# Nanobody mutants on the surface of a Bacilli guanylyltransferase

The surface covered by this binder has two parts. One is a largely nonpolar patch built from strand, loop and helix residues, and the other is a more polar stretch where a helix runs out into a loop, with acidic side chains nearby. It belongs to a probable molybdenum cofactor guanylyltransferase from Bacilli, an enzyme family that attaches a guanine nucleotide to the molybdenum cofactor. The binder is a nanobody, a single antibody domain that contacts its target mainly through three loops, CDR1 to CDR3.

Computation, not experiment, supplied every structure and every binding outcome reported here. Whether any of these designs really binds is unknown.

Target sequence: MGNIAGLLLAGGQSRRFGSPKAFLRMDEKYFYQYSVDSLREITVSIVMITNTELKALFDEEADDLAIITDNEYFKGAGPLAGMYTGMEYLSADWYITAPIDVPFINTAIFHTLLSYEKENIDAVVPVVSGEIQPLISIYHHSVKEVILEQLQKEILSVHRLLENLNVRYIPMKEEKCFYNINLREDYYKWIAGPKNENN

Starting nanobody sequence: QVQLVESGGGLVQAGGSLRLSCTASGYTLSNKPTAWYRQAPGKERELVAAIYGNGRTKYADSVKGRFTISRDNTKNTVSLQMDSLKPEDTAVYYCNARSVSGETYEYSEFWGQGTQVTVSS

The predicted pose of the binder on its target:
């Protein structure tokens, strides 16, 4: 088994909540801390890749976490830029990606993905209810060069990356672990809980 | 409706050649991964060769140097040229196509019905 690194993808965060959603809380923990905790047991190193604005906020709040911004050449080029930047920063055989807005994520998901690691597989990607989850996945280190080639051609989509890779798609039944909390409605539904309210 | 239709299978003597073709209808093969799998009696289905969206190819070790996968976008066809055939290549060969929607991230996978290849010694 080789070295495994964690890439926390935080570069495209929206302020739709009135504040960065990475600093929303569930059960006394920030959202990003759930992703960090889920990765700690199975990775040798973790880096968060974010933008300059969010990095300043994380530097005030986050201890013991390496936080970097996108490679200057590909600044603002979405999740692929973050993945490339993280793969350049951390040397590893495999990379686990996770976003910071999935507070229900757990380590068991990543253990399952790693059980499909084998020769000639470039990535292991969950499929939940017929939809792929490429930002909660594992990638072989050789994928870095394919990402670079795609970024140089200004093709920014993750689905196009996957069409150039030998991907193992793994059906998974746990939908909740993959929920992104992106909107105020998601927060009240899954985090704050329903109340007999008159909001 | 998506259909993948394999053709070109048959009986051939060891050392011979066959060319398999997979033609798609209702689905465009260009810029997407397409693969050939095979399944011999009593064995699991195994990857033989794949061609990916950017034109990269991969081959099983057992067929490297003997088989060549190619895609013709004008005919919407992926082919497998099989040279120096061995009795161990005897199997049903299946075409497999995969795609992911850029809008919904829906995963789709399609299989052909298979074509028999039999290599006699």
């Amino acid at each position: 088994m080789g070295n495994i690194a964690g890439l926390l993808l935080a570069g495209g965060q929206s302020r739709r909540f009135g504040s960065p959603k990475a600093f929303l809380r569930m059960d006394e923990k920030y959202f990003y801390q759930y992703s960090v905790d889920s990765l700690r047991e199975i990775t040798v190193s973790i880096v968060m890749i974010t933008n300059t604005e969010l990095k300043a906020l994380f530097d005030e709040e986050a201890d013991d976490l390496a936080i970097i911004t996108d490679n200057e050449y590909f600044k603002g080029a979405g999740p692929l830029a973050g993945m490339y930047t993280g793969m350049e920063y951390l040397s590893a055989d495999w990379y686990i990606t996770a976003p910071i807005d999935v507070p229900f994520i757990n380590t068991a998901i990543f253990h399952t993905l790693l059980s499909y690691e084998k020769e000639n597989i470039d990535a292991v990607v969950p499929v939940v209810s017929g939809e792929i989850q490429p930002l909660i996945s594992i990638y072989h280190h050789s994928v870095k060069e394919v990402i670079l080639e795609q970024l140089q051609k200004e093709i920014l989509s993750v689905h196009r990356l996957l069409e150039n890779l030998n991907v193992r798609y793994i059906p998974m039944k746990e939908e909740k672990c993959f929920y992104n909390i992106n909107l105020r409605e998601d927060y009240y539904k899954w985090i704050a809980g329903p109340k007999n309210e008159n909001n | 409706q998506v259909q993948l239709v394999e053709s070109g299978g048959g009986l051939v003597q060891a050392g011979g050649s066959l060319r398999l073709s997979c033609t798609a209808s209702g689905y465009t093969l260009s810029n997407k991964p397409t693969a050939w799998y095979r399944q011999a009696p009593g064995k699991e289905r195994e990857l033989v060769a794949a061609i990916y969206g950017n034109g990269r190819t991969k081959y099983a070790d057992s067929v490297k140097g003997r088989f060549t996968i190619s895609r013709d976008n004008t005919k919407n066809t992926v082919s497998l040229q099989m040279d120096s055939l061995k009795p161990e290549d005897t199997a049903v060969y299946y075409c497999n196509a995969r795609s992911v929607s850029g809008e919904t991230y829906e995963y789709s996978e399609f299989w052909g019905q298979g074509t028999q290849v039999t290599v006699s010694s």

Residues are numbered sequentially along each chain as shown, not by an antibody scheme.

In the starting model, CDR3 covered the nonpolar patch. The binder's Val100, Tyr105 and Tyr107 lay against the target's Val127, Ile132, Pro134, His159 and Tyr169, and Tyr105 and Tyr107 also made backbone hydrogen bonds. CDR2 covered the polar stretch. There the binder's Tyr52 and Asn54 met the target's Asn164 and its neighbours, while Arg56 and Lys58 formed salt bridges with the target's Asp122. Pro33 in CDR1 touched the target's Glu163.

## 1. P33Y

The mutation P33Y put a large aromatic side chain in place of a compact proline in CDR1. The mutant was predicted to destabilize the complex strongly, and the starting design remained the best design so far. Pro33 had rested against the target's Glu163. With tyrosine there, the model no longer placed the residue reliably, so no new contacts can be read. A plausible reason is that the bulkier side chain fits poorly at this spot.

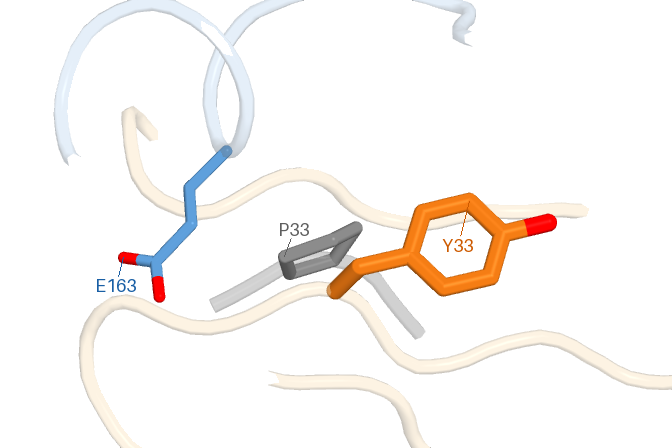
Close-up of P33Y, with the old side chain in gray, the new one in orange and the target's Glu163 in blue. Only one of the repeated predictions is pictured each time, with dashes for its possible hydrogen bonds; the text goes by what most predictions agree on, which may be fewer bonds.

## 2. Y52H

Y52H replaced a CDR2 tyrosine with histidine, a smaller and more polar ring. This mutant was predicted to destabilize the complex by a large margin and was not carried forward. Tyr52 had lain across the target's Asn164, Leu165 and Asn166, where the helix passes into a loop. Histidine's position could not be modelled with confidence. Its smaller, more polar ring probably covers this stretch less well.

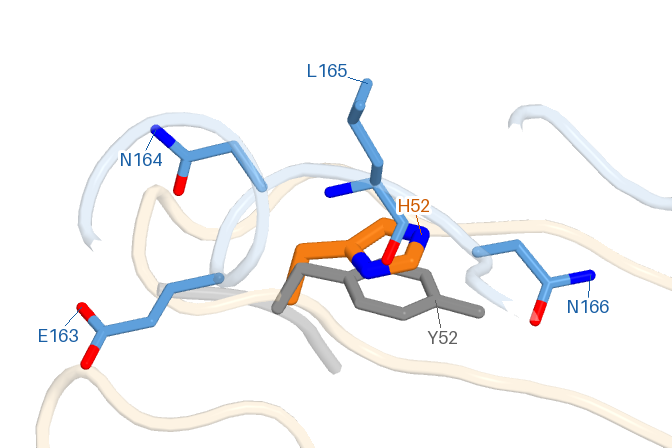
Close-up of Y52H with the target's Glu163, Asn164, Leu165 and Asn166.

## 3. Y52N

Y52N tried asparagine at the same CDR2 position, removing the ring altogether. Again the complex was predicted to be strongly destabilized, and the best design so far stayed unchanged. Tyr52's broad contact with the target's Asn164, Leu165 and Asn166 was the feature at stake, and the model gave no dependable placement for its replacement. Asparagine is short and polar, so it likely offers too little nonpolar surface, even beside two target asparagines.

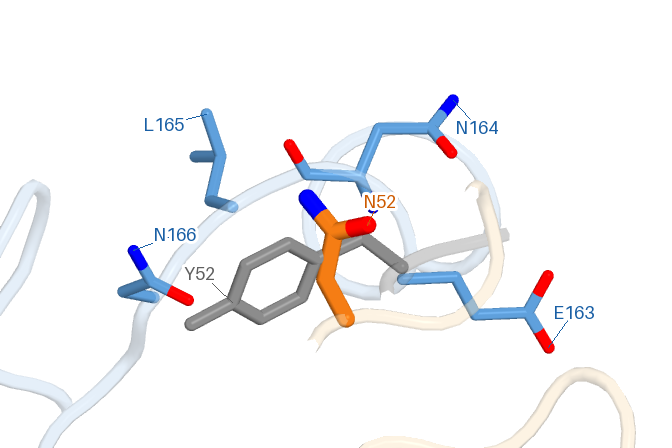
Close-up of Y52N with the target's Glu163, Asn164, Leu165 and Asn166.

## 4. Y52F

Y52F kept the aromatic ring and removed only the hydroxyl group. The mutant was predicted to stabilize the complex, and it became the best design so far. Phe52 touched the same three target residues as Tyr52 had: Asn164, Leu165 and Asn166. The hydroxyl had no recorded hydrogen bond to the target, so the gain may come from no longer burying an unsatisfied polar group.

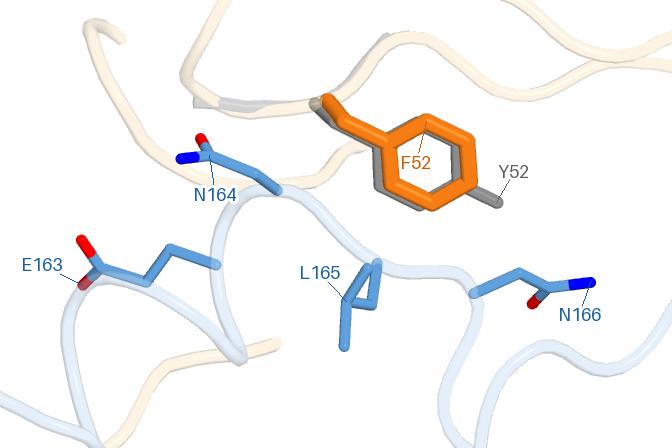
Close-up of Y52F with the target's Glu163, Asn164, Leu165 and Asn166.

## 5. R56Y

R56Y exchanged a positively charged CDR2 residue for an uncharged aromatic one. It was predicted to destabilize the complex strongly, so Arg56 was retained. The contacts explain this only partly. In the best design so far, Arg56 made just slight contact with the target's Val146 and Asn164, although the starting model had shown it in a salt bridge with the target's Asp122. Loss of positive charge near acidic residues is a possible reason. Tyr56 itself had no reliable placement.

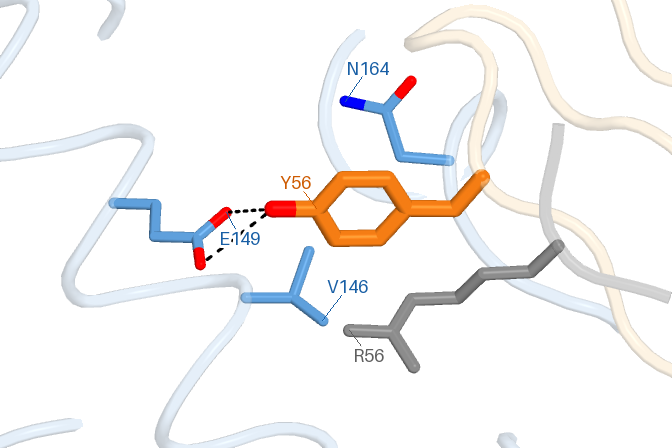
Close-up of R56Y with the target's Val146, Glu149 and Asn164.

## 6. E106L/Y107F

E106L/Y107F changed two neighbours in CDR3, replacing an acidic side chain with a nonpolar one and removing a hydroxyl. Together they were predicted to leave the stability of the complex about the same, and neither was carried forward. Leu106 rested more fully on the target's Glu131 than Glu106 had. Phe107 kept all of Tyr107's contacts: the target's Val127, Ile132 and Tyr169, plus the backbone hydrogen bond with Gly130. The tyrosine hydroxyl therefore looks dispensable, although opposing effects of the two mutations could be hidden in the sum.

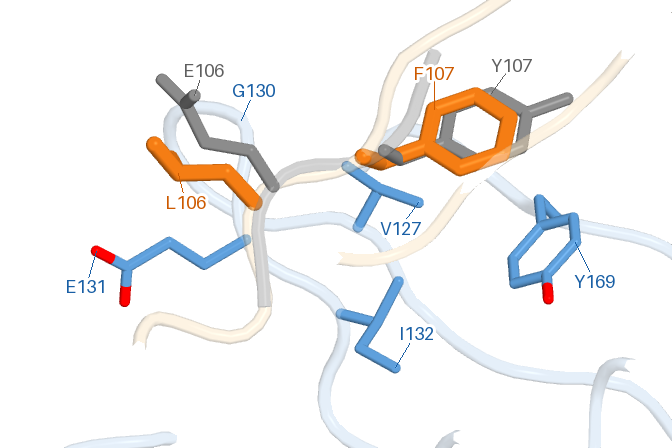
Close-up of Y107F and E106L with the target's Val127, Gly130, Glu131, Ile132 and Tyr169.

## 7. G53Y/G102P/Y107F

G53Y/G102P/Y107F combined a new aromatic residue in CDR2 with two CDR3 mutations. The triple mutant was predicted to stabilize the complex and became the best design so far. Tyr53 kept Gly53's backbone hydrogen bond with the target's Glu163, while its side chain added contacts with Glu163 and Arg160 and a hydrogen bond to Arg160. Pro102 lay against the target's His159, which Gly102 had only grazed. Phe107 again reproduced Tyr107's contacts. The added contact surface at positions 53 and 102 may explain the gain, but the trial cannot divide credit among the three.

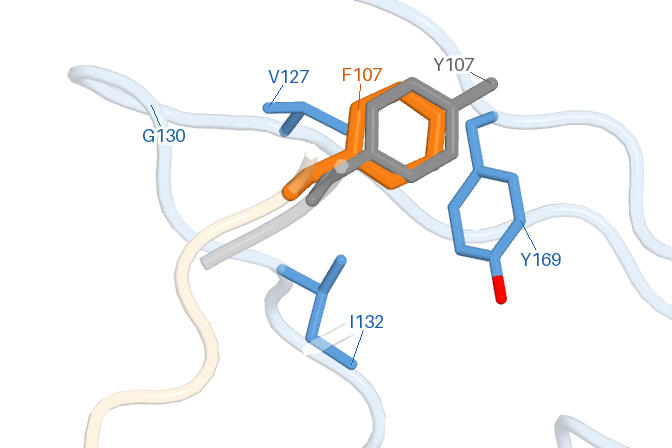
Close-up of Y107F with the target's Val127, Gly130, Ile132 and Tyr169.

## 8. V100I

V100I lengthened a nonpolar CDR3 side chain by one carbon. The longer side chain was predicted to stabilize the complex, and this mutant became the best design so far. Val100 had touched the target's Ile132 and His159 and made a backbone hydrogen bond to His159. Ile100 no longer showed that bond, but it reached Leu162 and Tyr169 as well as the original two residues. Better filling of the nonpolar patch is the likely reason.

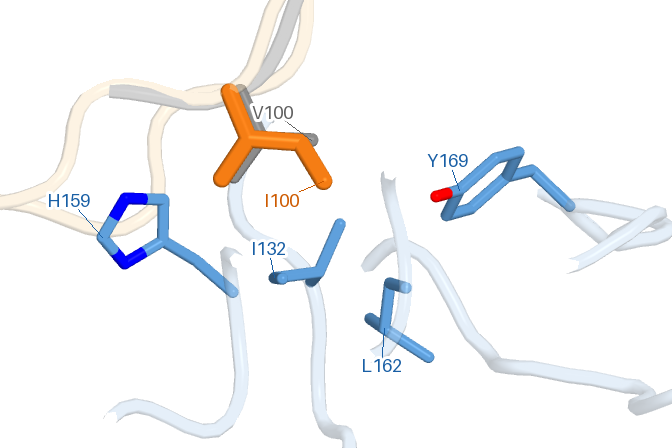
Close-up of V100I with the target's Ile132, His159, Leu162 and Tyr169.

## 9. F52D

F52D placed a short, negatively charged side chain where Phe52 had been. A large destabilization of the complex was predicted, and Phe52 stayed. Asp52 made only marginal contact with the target's Glu163 and Asn164, losing the cover over Leu165 and Asn166. Nearby, Tyr53 lost its contact and backbone hydrogen bond with Glu163, and Asn54 lost its backbone hydrogen bond to Asn164. A new contact from the binder's Leu47 to Asn166 did not make up for this. The small, charged side chain probably cannot replace the phenylalanine's nonpolar surface.

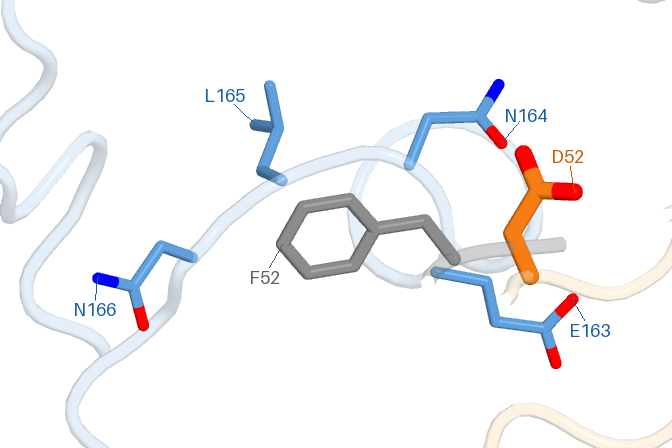
Close-up of F52D with the target's Glu163, Asn164, Leu165 and Asn166.

## 10. F107A

F107A cut the CDR3 phenylalanine back to a single methyl group. The mutant was predicted to destabilize the complex strongly and was set aside. Ala107 kept contact with the target's Tyr169 but lost Val127, Ile132 and the backbone hydrogen bond with Gly130. Pro102 also lost His159, and Tyr105 lost Pro134. New contacts from the binder's Leu47, Arg98 and Glu106 did not compensate. Alanine is probably too small to fill the space against the nonpolar patch.

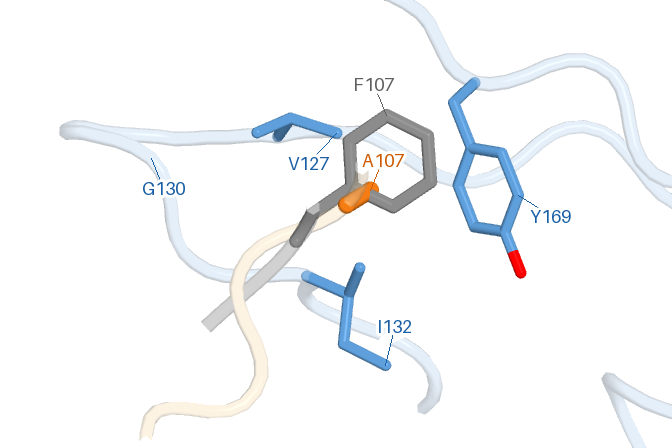
Close-up of F107A with the target's Val127, Gly130, Ile132 and Tyr169.

## 11. F107W

F107W went the other way, to the largest aromatic side chain. It too was predicted to destabilize the complex by a large margin, leaving Phe107 in the best design so far. Trp107 retained every listed contact of Phe107, including the backbone hydrogen bond with the target's Gly130. The only recorded loss was Ile100's contact with the target's Tyr169. These contacts do not account for so large a drop; tryptophan's extra bulk may strain the fit in a way they do not show.

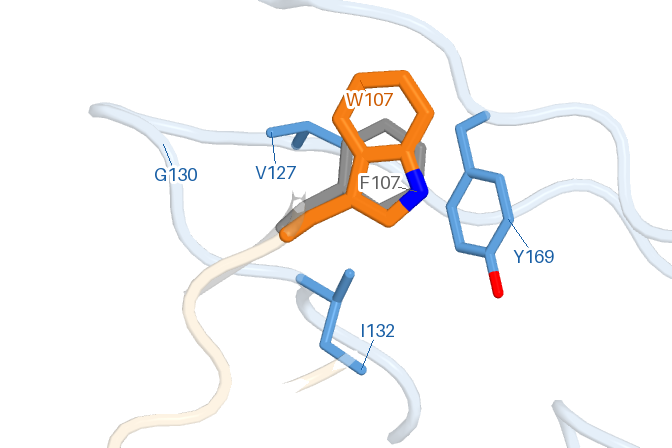
Close-up of F107W with the target's Val127, Gly130, Ile132 and Tyr169.

## 12. P33R

P33R returned to CDR1 with a long, positively charged side chain. The predicted effect was again a strong destabilization of the complex, and Pro33 was kept. Arginine might have been expected to attract the target's Glu163, which Pro33 touches, but the model did not position it reliably. As with tyrosine, the larger side chain may simply fit poorly here, whatever its charge.

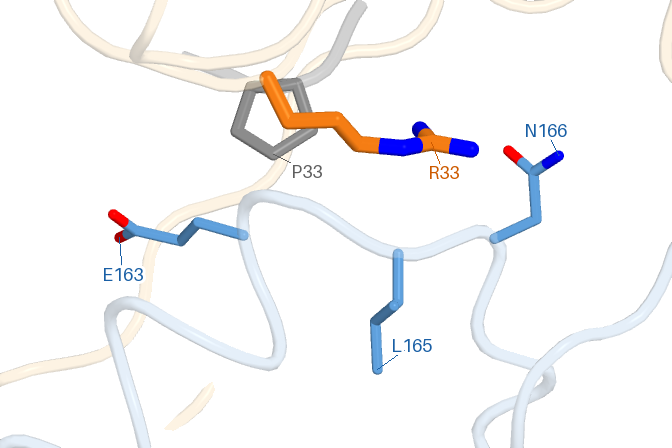
Close-up of P33R with the target's Glu163, Leu165 and Asn166.

## 13. N54L/P102Y

N54L/P102Y joined a polar-to-nonpolar change in CDR2 with a larger aromatic residue in CDR3. The pair was predicted to destabilize the complex strongly and was not carried forward. Leu54 kept its backbone hydrogen bond to the target's Asn164 but lost the one made by the asparagine side chain. Tyr102 still covered His159, while Ile100 lost Tyr169. The binder's Lys32 gained a salt bridge with Glu163, though it also came near the like-charged Arg160. The contacts do not show which mutation did the harm.

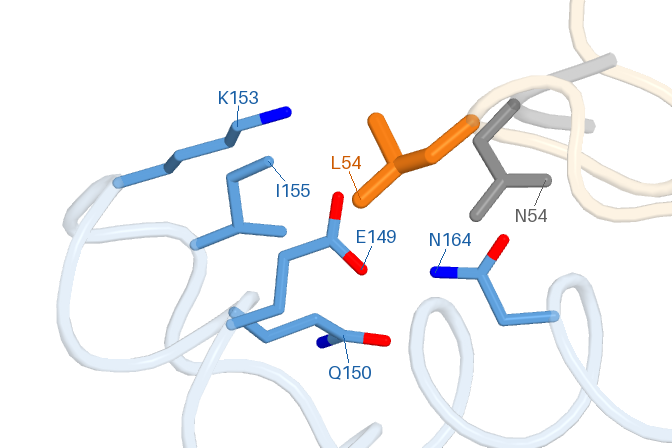
Close-up of N54L with the target's Glu149, Gln150, Lys153, Ile155 and Asn164.

## 14. R98G/Y105G

R98G/Y105G stripped two CDR3 residues of their side chains. The double mutant was predicted to destabilize the complex strongly, and both original residues remained. Arg98's side chain had hydrogen-bonded to the backbone of the target's Val167 and lain against Tyr169. Tyr105 had covered Ile132, Pro134 and His159 and shared a backbone hydrogen bond with Ile132. Neither glycine was placed with confidence. Losing both side chains plausibly removes much of the CDR3 contact, but their separate shares are unknown.

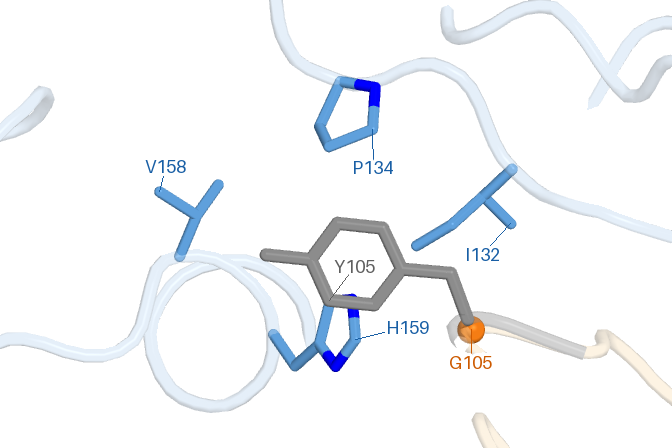
Close-up of Y105G with the target's Ile132, Pro134, Val158 and His159.

## 15. F52I/R98G/I100V

F52I/R98G/I100V swapped an aromatic residue for a branched nonpolar one, removed the Arg98 side chain and restored Val100. This mutant was predicted to destabilize the complex by a large margin, so none of the three was adopted. At stake were Phe52's cover over the target's Asn164, Leu165 and Asn166, Arg98's bond to Val167, and Ile100's nonpolar contacts. No replacement had a reliable position. Each mutation gives up side-chain size, a likely shared weakness, but their effects cannot be separated.

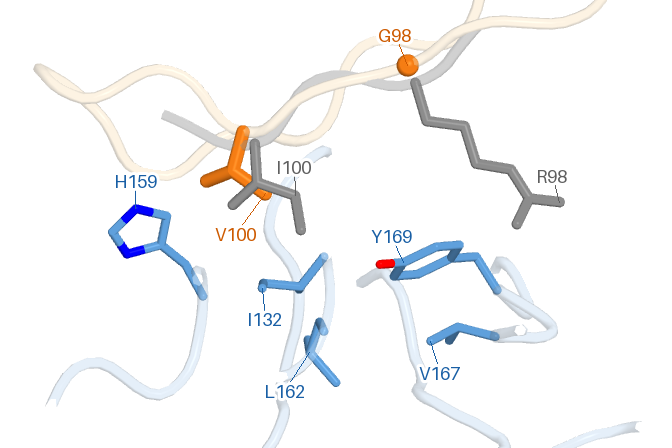
Close-up of I100V and R98G, the mutant laid onto the earlier design's pose, with the target's Ile132, His159, Leu162, Val167 and Tyr169.

## 16. K58R/E106L

K58R/E106L exchanged one positive side chain for another in CDR2 and brought back leucine at position 106. The pair was predicted to stabilize the complex and became the best design so far. Arg58 kept Lys58's salt bridge with the target's Asp122 and its hydrogen bond to the backbone of Asn120, then added a hydrogen bond to, and closer contact with, the Asn120 side chain. Leu106 only skimmed Gly130 and Glu131, as Glu106 had. Ile100 lost Tyr169. The new contacts point towards Arg58, but the mutations were not tested apart.

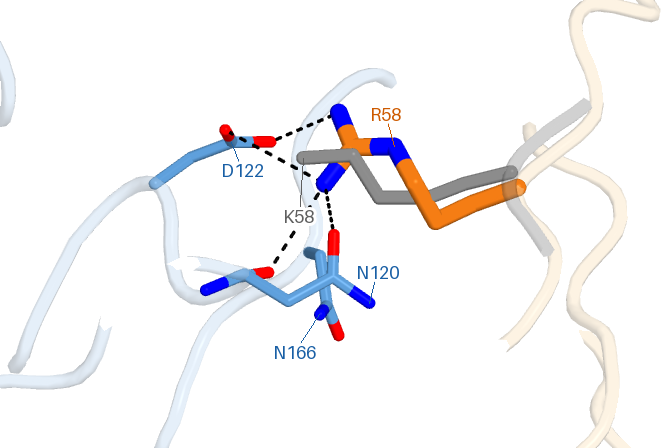
Close-up of K58R with the target's Asn120, Asp122 and Asn166.

## 17. R58S/I100A/F107M

R58S/I100A/F107M shortened two side chains and replaced an aromatic one with flexible methionine. The triple mutant was predicted to destabilize the complex strongly and was not carried forward. It put at risk Arg58's salt bridge with the target's Asp122, Ile100's contacts with Ile132, His159 and Leu162, and Phe107's place on the nonpolar patch. None of the new residues was modelled dependably. Lost charge and lost nonpolar surface are both plausible causes, and the trial cannot rank them.

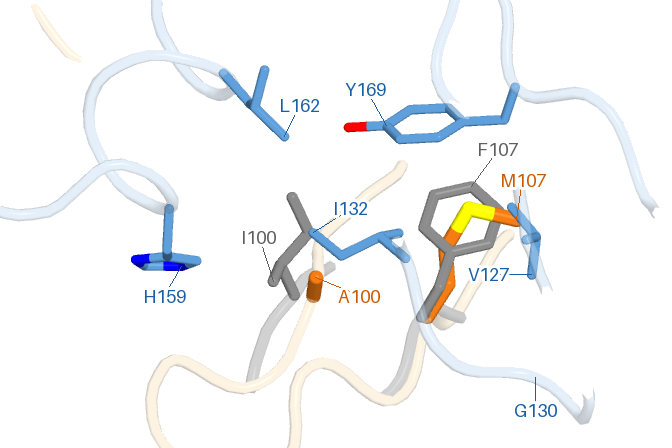
Close-up of F107M and I100A with the target's Val127, Gly130, Ile132, His159, Leu162 and Tyr169.

## 18. N54D

N54D turned a neutral CDR2 side chain into an acidic one of similar size. The mutant was predicted to leave the stability of the complex about the same, and Asn54 was kept. Asp54 retained the backbone hydrogen bond to the target's Asn164 and the contact with it, but lost the side-chain hydrogen bond. That bond therefore seems to contribute little by itself, or its loss was offset elsewhere.

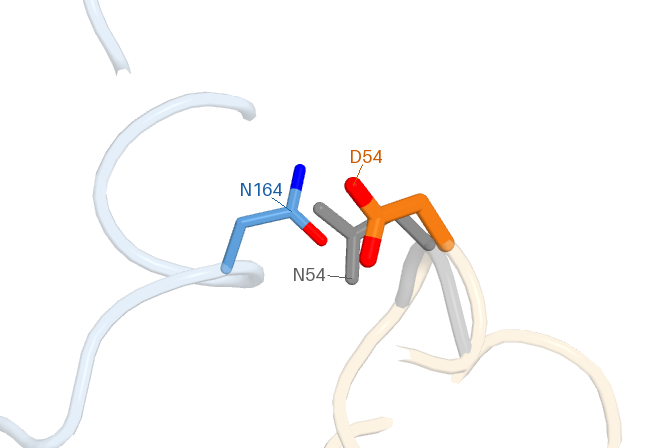
Close-up of N54D with the target's Asn164.

## The final design

The overall best was the K58R/E106L mutant. Relative to the start it carried Y52F, G53Y, K58R, V100I, G102P, E106L and Y107F, and it was predicted to stabilize the complex far better than the starting design.

Final nanobody sequence: QVQLVESGGGLVQAGGSLRLSCTASGYTLSNKPTAWYRQAPGKERELVAAIFYNGRTRYADSVKGRFTISRDNTKNTVSLQMDSLKPEDTAVYYCNARSISPETYLFSEFWGQGTQVTVSS

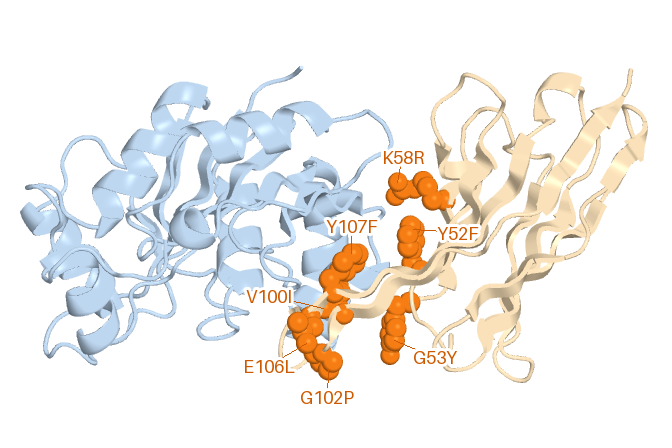
The whole final complex, target in pale blue and binder in pale orange, with the side chains that differ from the start shown as orange spheres.

## What this target wants from a binder

The predictions favor a CDR3 that fills the nonpolar patch closely. Position 107 wants phenylalanine against the target's Val127, Ile132 and Tyr169: tyrosine was workable, while alanine and tryptophan were each strongly unfavorable. Position 100 favors isoleucine over valine. Tyr105 and Arg98 appear worth keeping, though they were only removed in combination with other mutations.

In CDR2, position 52 favors phenylalanine over the target's Asn164, Leu165 and Asn166. Tyrosine was second best, and small or polar replacements are best avoided. Positive charge is favored at position 56, where tyrosine did badly, and probably at 58, where arginine can reach both Asn120 and Asp122. Position 54 tolerates asparagine or aspartate beside Asn164, while leucine remains doubtful because it was tested only alongside P102Y. Tyr53 and Pro102 arrived together in a favorable mutant, so their separate value is unproven, as is that of Leu106.

In CDR1, the predictions favor leaving the compact Pro33 beside Glu163, since both larger replacements were strongly unfavorable. More broadly, they favor close fit over sheer size, and contact lists alone do not always reveal when that fit is lost.